Client: The target is a type II toxin-antitoxin system RelE/ParE family toxin from Cytophagia, possibly just one domain of it.

Target sequence: MNYKIELHPESVIDLEQAFEWYEFKKKGLGKALVLEFDKSLERIRLYPQHYQVIDFGLQAVLLKKFPYKVIFKLLDSKIVVLAIFHQKRNPKRLKRRL

Starting nanobody, numbered sequentially along the chain: QVQLVQSGGGLVQAGGSLRLSCAASVRGRVVLLFGWYRQAPGKQRELVADISDGGTTNYADSGKGRFTISRDNAKNTVYLQMNRLKPEDTAVYYCHALVIGRGGQEAWGQGTQVTVSS

The predicted pose of the binder on its target:
């Protein structure tokens, strides 16, 4: 399957906020987070049905080395990244991004 | 696969201005962060400014108040407007991009020389 990756505009904002927070903590950490996020997108694209199903028919994967989840929706020909949340954050209201 | 093509630069007298441009070939991907770095002879490469996809800017102290970073997301192009240039701004300037989506990656431009004469 050759899935196209789409990033919901709000998920880009999520990633920007996480990036800025880690760069403020230590230069280079935000860049490392974004690179790990990109590696997770490649894994999701290759094996999208492998990942945990959560509420609303969405799927999630925890980033390596960072306490953030990538939350996505698998469609016939594409994967839509809906959110990038800290793992402690309970995304009860992701429905507004569907 | 991401290619950054820089333009602008050159020789300018102190007090003058230059505008650097850098276009990214990112077809269907998002450039989360564009940055400009510079490296003077005998020194390490240092950040000058960066700008996020949402437009949040960050400036190094050396150019704060004189340099303005901006981006055109439709063209995937980043700009650095450099005003009131000083001889100590002389360096090779590098465009940098952090690209996400469809196997994104970190990319660097080829570098452009900026020389500020007194």

Consultant: None of these binders has been made or tested, so every structure and binding effect is a prediction.

Client: Would G103N, in the nanobody's CDR3, disrupt binding to the target?

Consultant: No, predicted binding looks undisturbed. Asparagine adds a polar side chain where glycine has none, but neither version settles into a reliable pose, so there are no contacts to compare. The starting design remains the running best.

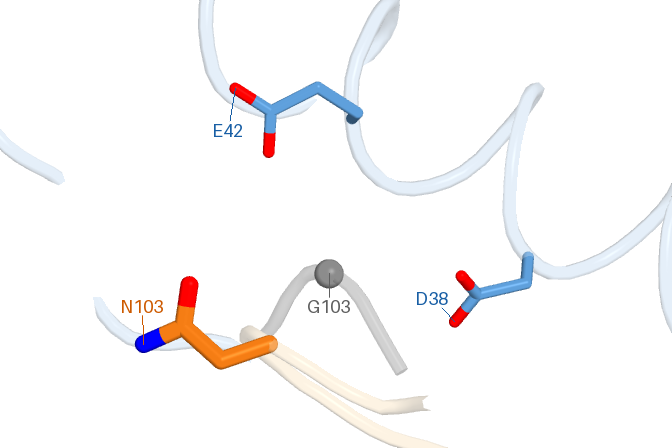
G103N near target D38 and E42, with the old side chain gray, the new one orange and target residues blue. In every panel, a dashed line is a polar contact in that particular model; a bond that most other predictions lack is treated as absent in the text.

Client: Would I100L, also in CDR3, be considered an affinity-maturing change?

Consultant: No, it erodes predicted affinity and is dropped. Leucine is as hydrophobic as isoleucine but branches farther from the backbone. With both poses uncertain, I can't tie the loss to a contact.

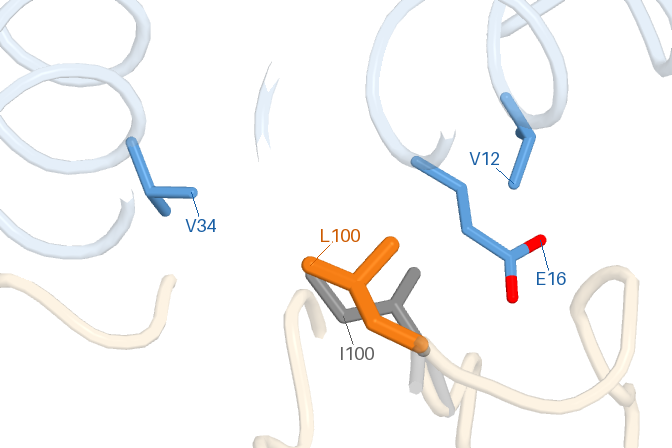
I100L near target V12, E16 and V34, with the old binder laid onto the new pose.

Client: Does G54N, in CDR2, impair binding?

Consultant: No, modelled binding is left intact. Trading a flexible glycine for an amide still leaves the nanobody without a dependable position on the target, and the running best is unchanged.

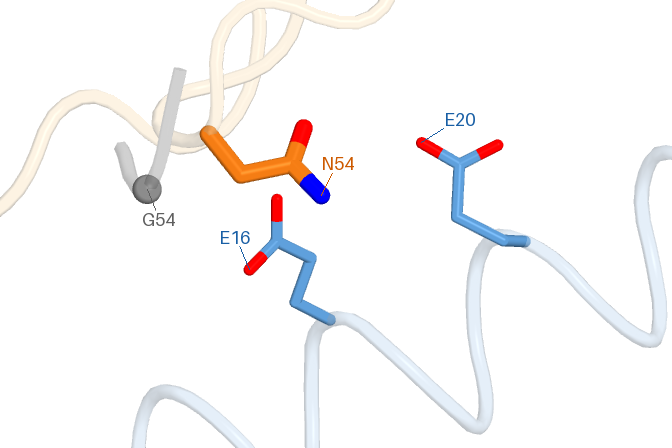
G54N near target E16 and E20.

Client: How would binding shift if the binder took on S52D in CDR2?

Consultant: It is predicted to weaken, so S52 stays. A negative charge may be unwelcome on a target with so many acidic residues, but without a trustworthy pose that is a guess.

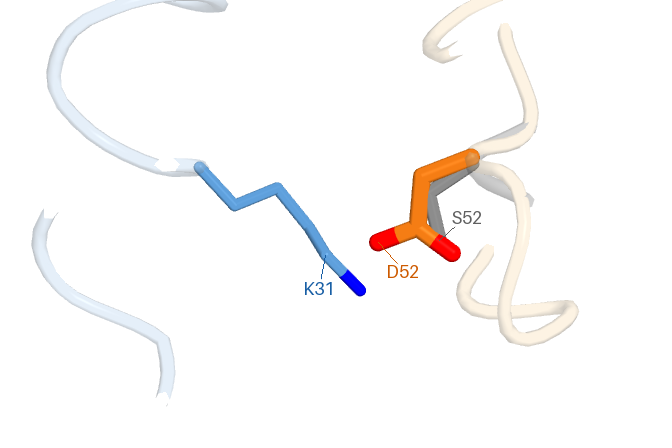
S52D near target K31, with the old binder laid onto the new pose.

Client: Would R102E, in CDR3, tighten or loosen the grip on the target?

Consultant: Tighten it, by prediction, and this variant becomes the running best. A credible pose now emerges, yet E102 makes no consistent contact with the target. The charge reversal may act indirectly, perhaps by changing how the loop sits.

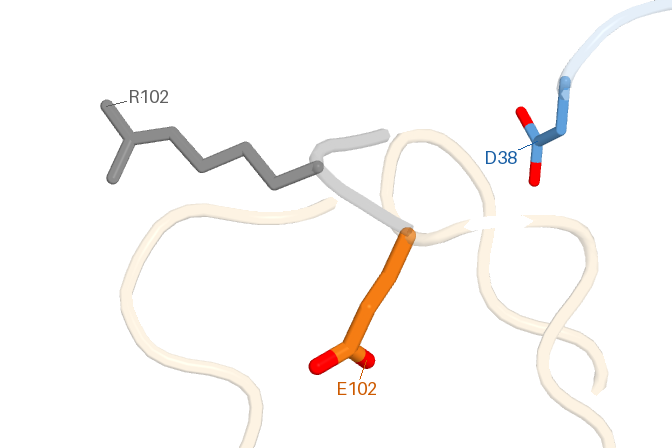
R102E near target D38, with the old binder laid onto the new pose.

Client: Would L98I, in CDR3, disrupt binding?

Consultant: Yes, predicted binding is disrupted. In the running best, L98 rests against the target's helical residues F19 and V34, and with isoleucine the pose becomes uncertain. Branching next to the backbone probably fits this hydrophobic patch less well, so leucine stays.

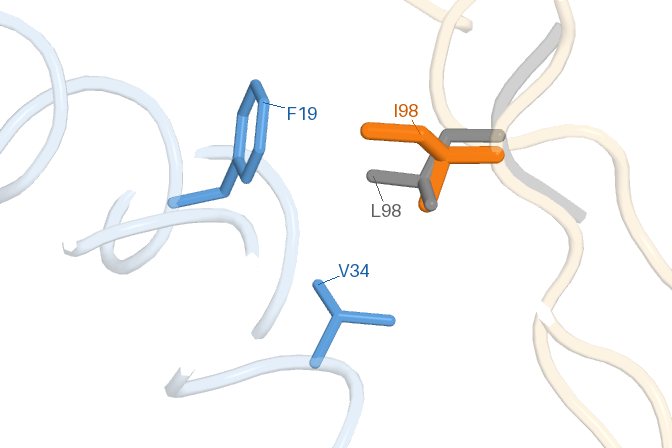
L98I with target F19 and V34.

Client: Would I100T count as affinity maturation?

Consultant: No, computed affinity falls. I100 nestles against target L7, V12 and L15, whereas the threonine variant has no reliable pose. Threonine is smaller and puts a hydroxyl among nonpolar groups. Since leucine also did worse earlier, isoleucine's shape may matter along with its hydrophobicity, and we keep it.

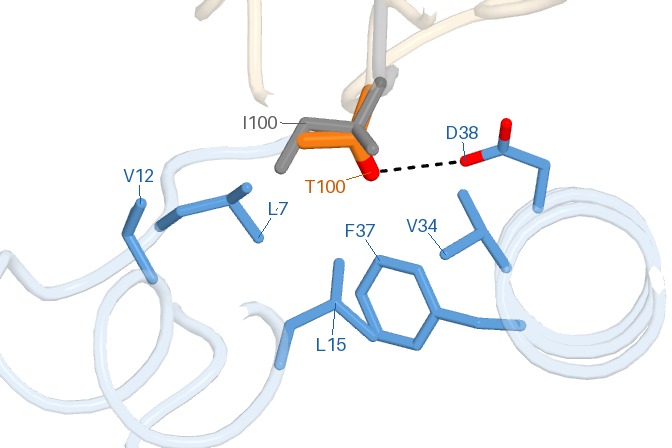
I100T with target L7, V12, L15, V34, F37 and D38.

Client: Does E106Q, in CDR3, impair binding?

Consultant: Yes, modelled binding is impaired. E106 lies against target K31 and forms a salt bridge with it. Glutamine has nearly the same shape but no charge, and the pose is no longer dependable. That suggests the charge pair helps anchor the loop, so E106 stays.

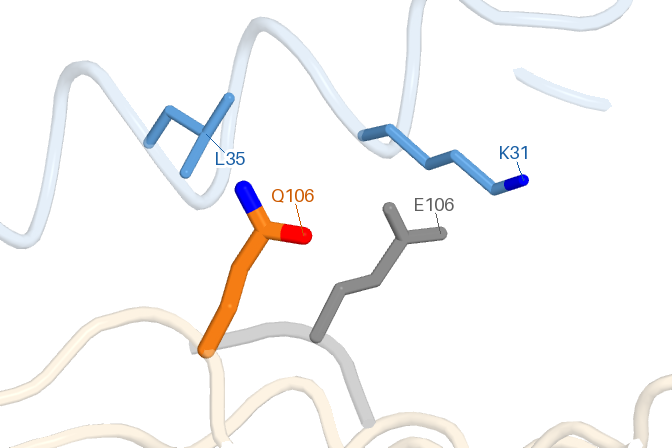
E106Q with target K31 and L35.

Client: How would binding shift with G101S in CDR3?

Consultant: It is predicted to strengthen, giving a new running best. The backbone of G101 hydrogen-bonds to target D38, while S101 only grazes target L7, and the pose moves. Binder D50 gains a salt bridge with target K27, and binder E106 now touches target L35. Meanwhile, binder L32, S52 and I100 lose their packing against target L15, E16 and L7, respectively. The benefit probably comes from this repositioning more than from any contact of the serine.

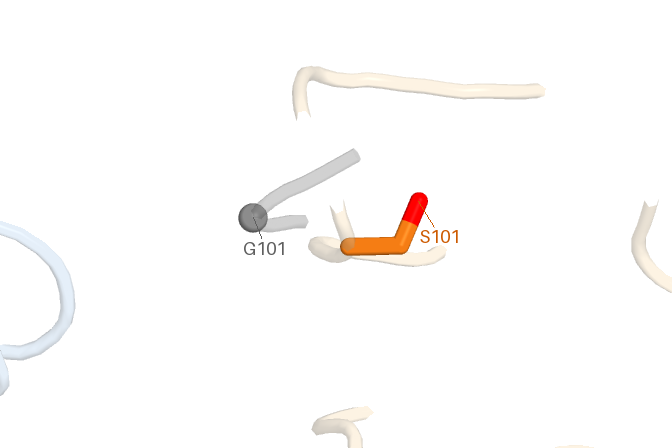
G101S with the old binder laid onto the new pose and no target residue close enough to draw.

Client: Would G104A, in the same loop, tighten or loosen the grip?

Consultant: Tighten it, the predictions say, and it is carried forward. G104 only brushes target V34, L35, F37 and D38. A104 sits snugly against V34 and D38, and its backbone hydrogen-bonds to D38. The methyl group likely fills a small gap and steadies the loop, outweighing a lost contact between binder E102 and target I5.

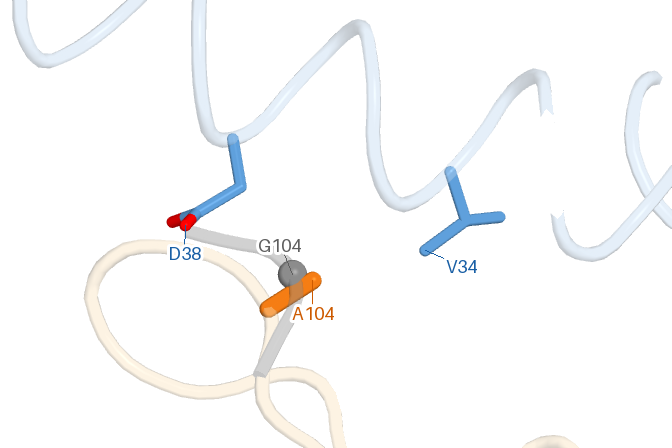
G104A with target V34 and D38.

Client: Would S52N disrupt binding?

Consultant: No, computed binding looks about the same. Serine and asparagine both hydrogen-bond to target E20, so one polar partner simply replaces another. The running best keeps S52.

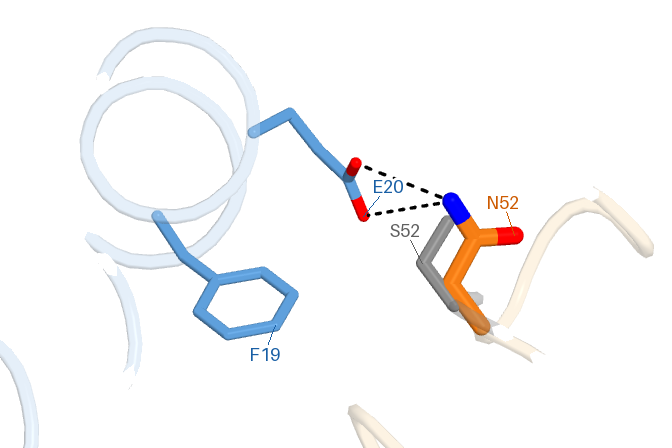
S52N with target F19 and E20.

Client: Would D53R, in CDR2, be an affinity-maturing change?

Consultant: Yes, it matures predicted affinity and joins the running best. D53 holds a negative charge close to the target's equally negative E16. Arginine replaces that likely repulsion with a salt bridge to the same residue.

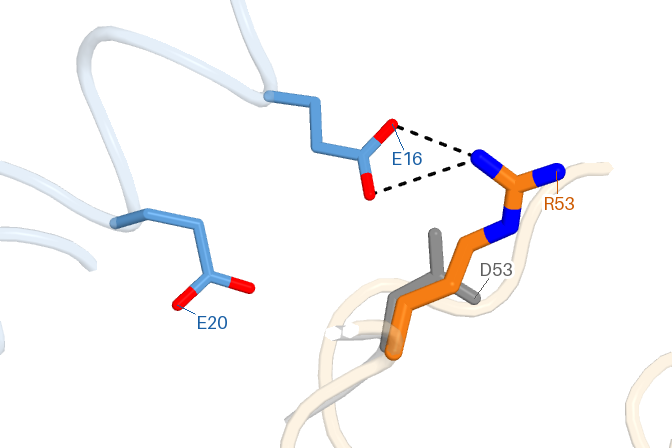
D53R with target E16 and E20.

Client: Does V30I, in CDR1, impair binding?

Consultant: No, predicted binding is left intact. Valine and isoleucine both just skim target V12, so the extra carbon seems to find nothing to fill. V30 stays.

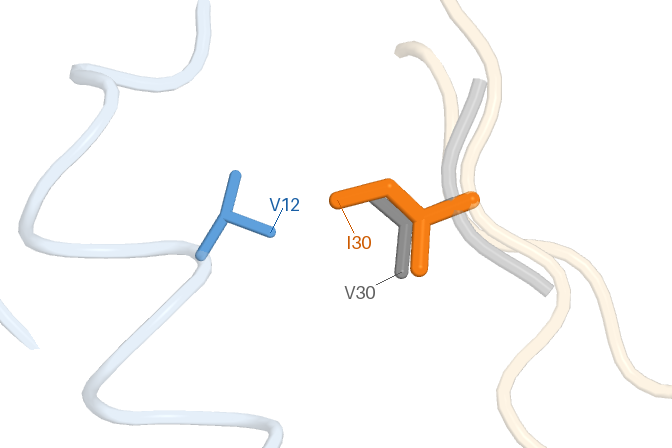
V30I with target V12.

Client: How would binding shift if the binder took on A104S?

Consultant: It is expected to weaken sharply. Serine keeps the backbone hydrogen bond to target D38 and adds one from its side chain, but gives up alanine's packing against V34 and D38. Binder L32 also loses target V34, and binder L98 loses target F19 and K31. The hydroxyl seems to unsettle the hydrophobic center, costing more than its hydrogen bond repays. We keep alanine.

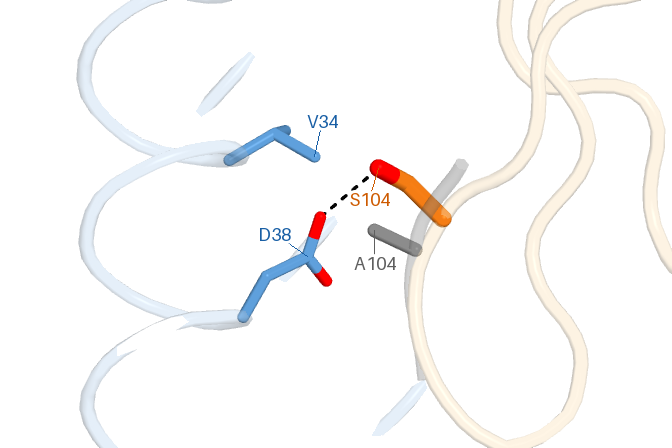
A104S with target V34 and D38.

Client: Would L33W, in CDR1, tighten or loosen the grip?

Consultant: Loosen it greatly, by prediction. Leucine and tryptophan both lie against target F19, so the contacts don't explain the drop. The much larger ring may be hard to accommodate, and L33 is retained.

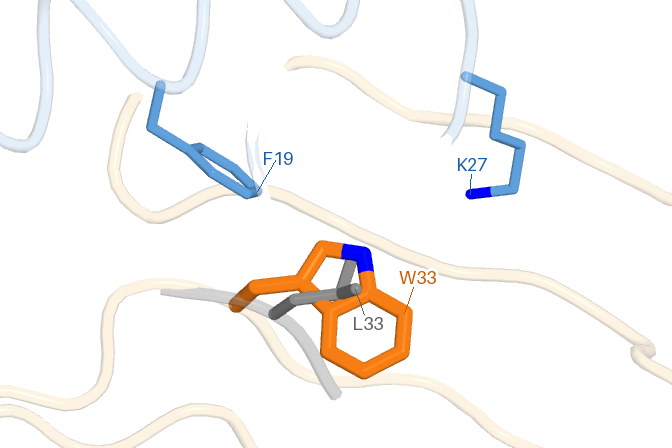
L33W with target F19 and K27.

Client: Would D50Y, in CDR2, disrupt binding?

Consultant: Yes, modelled binding is severely disrupted. D50 forms a salt bridge with K27, in a target loop. Tyrosine instead leans on target K27 and E23 and hydrogen-bonds to E23, while the backbone of binder G54 and binder T56 gain hydrogen bonds to target E20. But the salt bridge is gone, binder L98 loses target F19, and binder A104 loses target V34. The new contacts apparently can't replace the charge pair and central packing, so D50 stays.

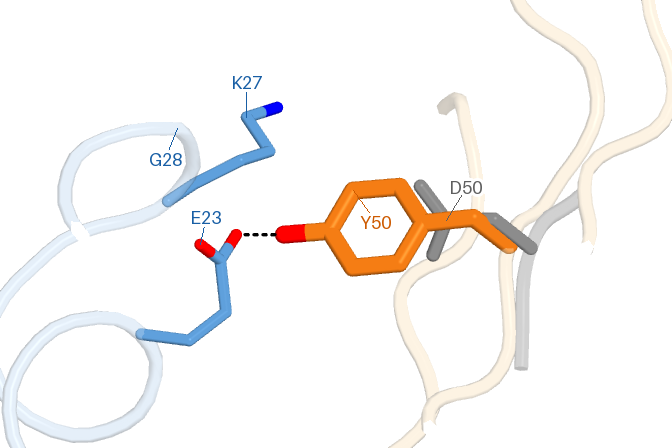
D50Y with target E23, K27 and G28.

Client: Would L98E be considered affinity maturation?

Consultant: No, it erodes predicted affinity badly and is dropped. L98 fits against target F19, K31 and V34, and with glutamate no convincing pose remains. Even with a lysine nearby, burying a charge beside F19 and V34 is probably costly. Together with L98I, this suggests the site wants both leucine's shape and its nonpolar character.

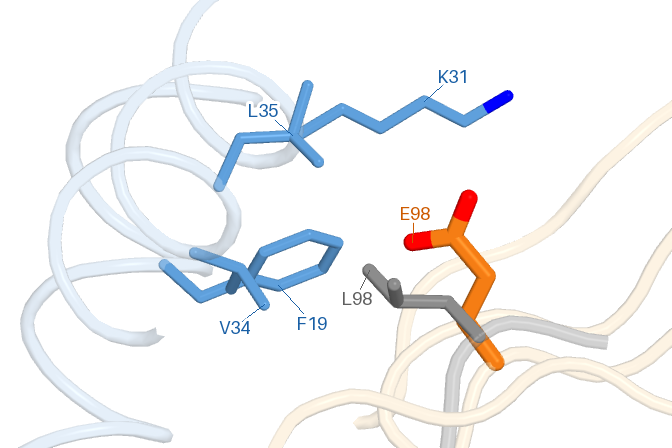
L98E with target F19, K31, V34 and L35.

Client: Does S52N impair binding now that the running best carries R53?

Consultant: No, it improves predicted binding and is carried forward. N52 keeps serine's hydrogen bond to target E20 and now also packs against that residue, although binder N58 loses contact with target K27 and binder A104 no longer packs against target D38. The same mutation was neutral beside D53, so the neighboring residue may influence how the asparagine sits.

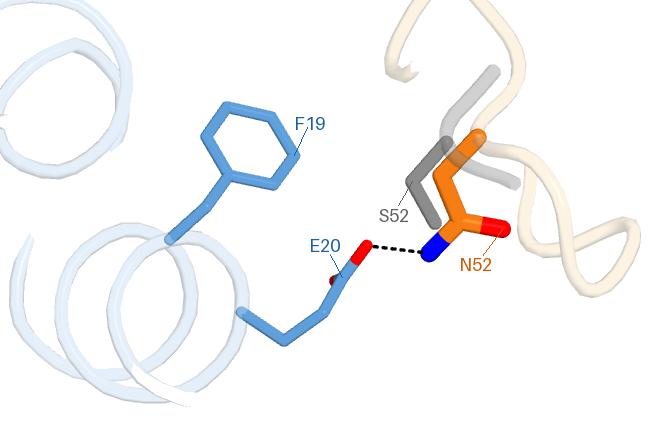
S52N in the R53 background, with target F19 and E20.

Client: How would binding shift with R53N?

Consultant: It would probably not shift, according to the predictions, so R53 stays. The salt bridge with target E16 becomes a hydrogen bond to it. Since a neutral amide does about as well, much of the gain from D53R may have come from removing the negative charge.

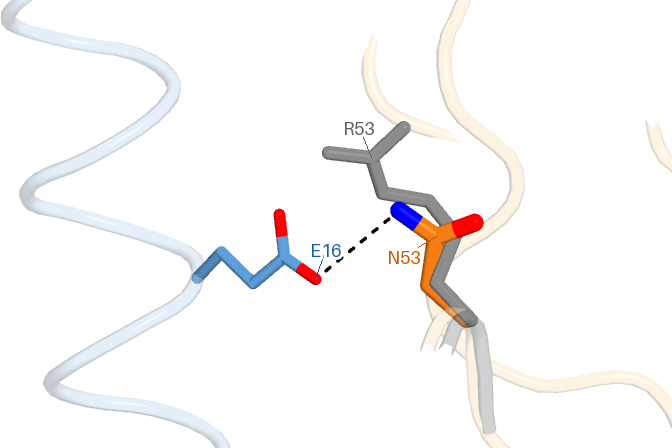
R53N with target E16.

Client: Which design is best overall?

Consultant: The one carrying S52N/D53R/G101S/R102E/G104A. Its predicted binding is far better than the starting design's, and its interface is modelled with confidence.

Final sequence: QVQLVQSGGGLVQAGGSLRLSCAASVRGRVVLLFGWYRQAPGKQRELVADINRGGTTNYADSGKGRFTISRDNAKNTVYLQMNRLKPEDTAVYYCHALVISEGAQEAWGQGTQVTVSS

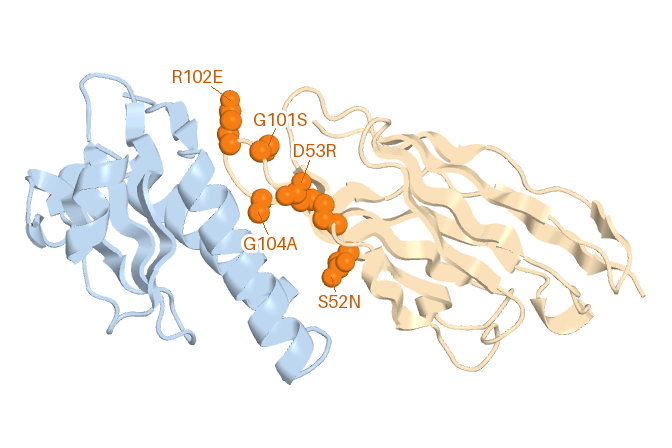
The final complex, with the target pale blue, the binder pale orange and side chains that differ from the start as orange spheres.

Client: What does this target want from a binder?

Consultant: The predictions favor well-fitted nonpolar side chains on the helical surface around target F19 and V34. Binder L98 touches both, as does L32, though that position was never varied. Binder L33 rests on F19, and I100 covers target V12 and L15. Position 104 does best with alanine, which fits against V34 while its backbone hydrogen-bonds to target D38.

Around that patch, they favor complementary polar partners: acidic residues at binder 50 and 106 for target K27 and K31, arginine or asparagine at binder 53 for target E16, and asparagine at binder 52 for target E20, a gain seen only alongside R53. Binder S101 and E102 also help, probably through loop placement.

They disfavor acids at binder 52 and 53, loss of the acids at 50 and 106, polar side chains at 98, 100 or 104, tryptophan at 33, and even swaps between leucine and isoleucine at 98 and 100. In these variants, extra hydrogen bonds don't make up for lost packing around target F19 and V34.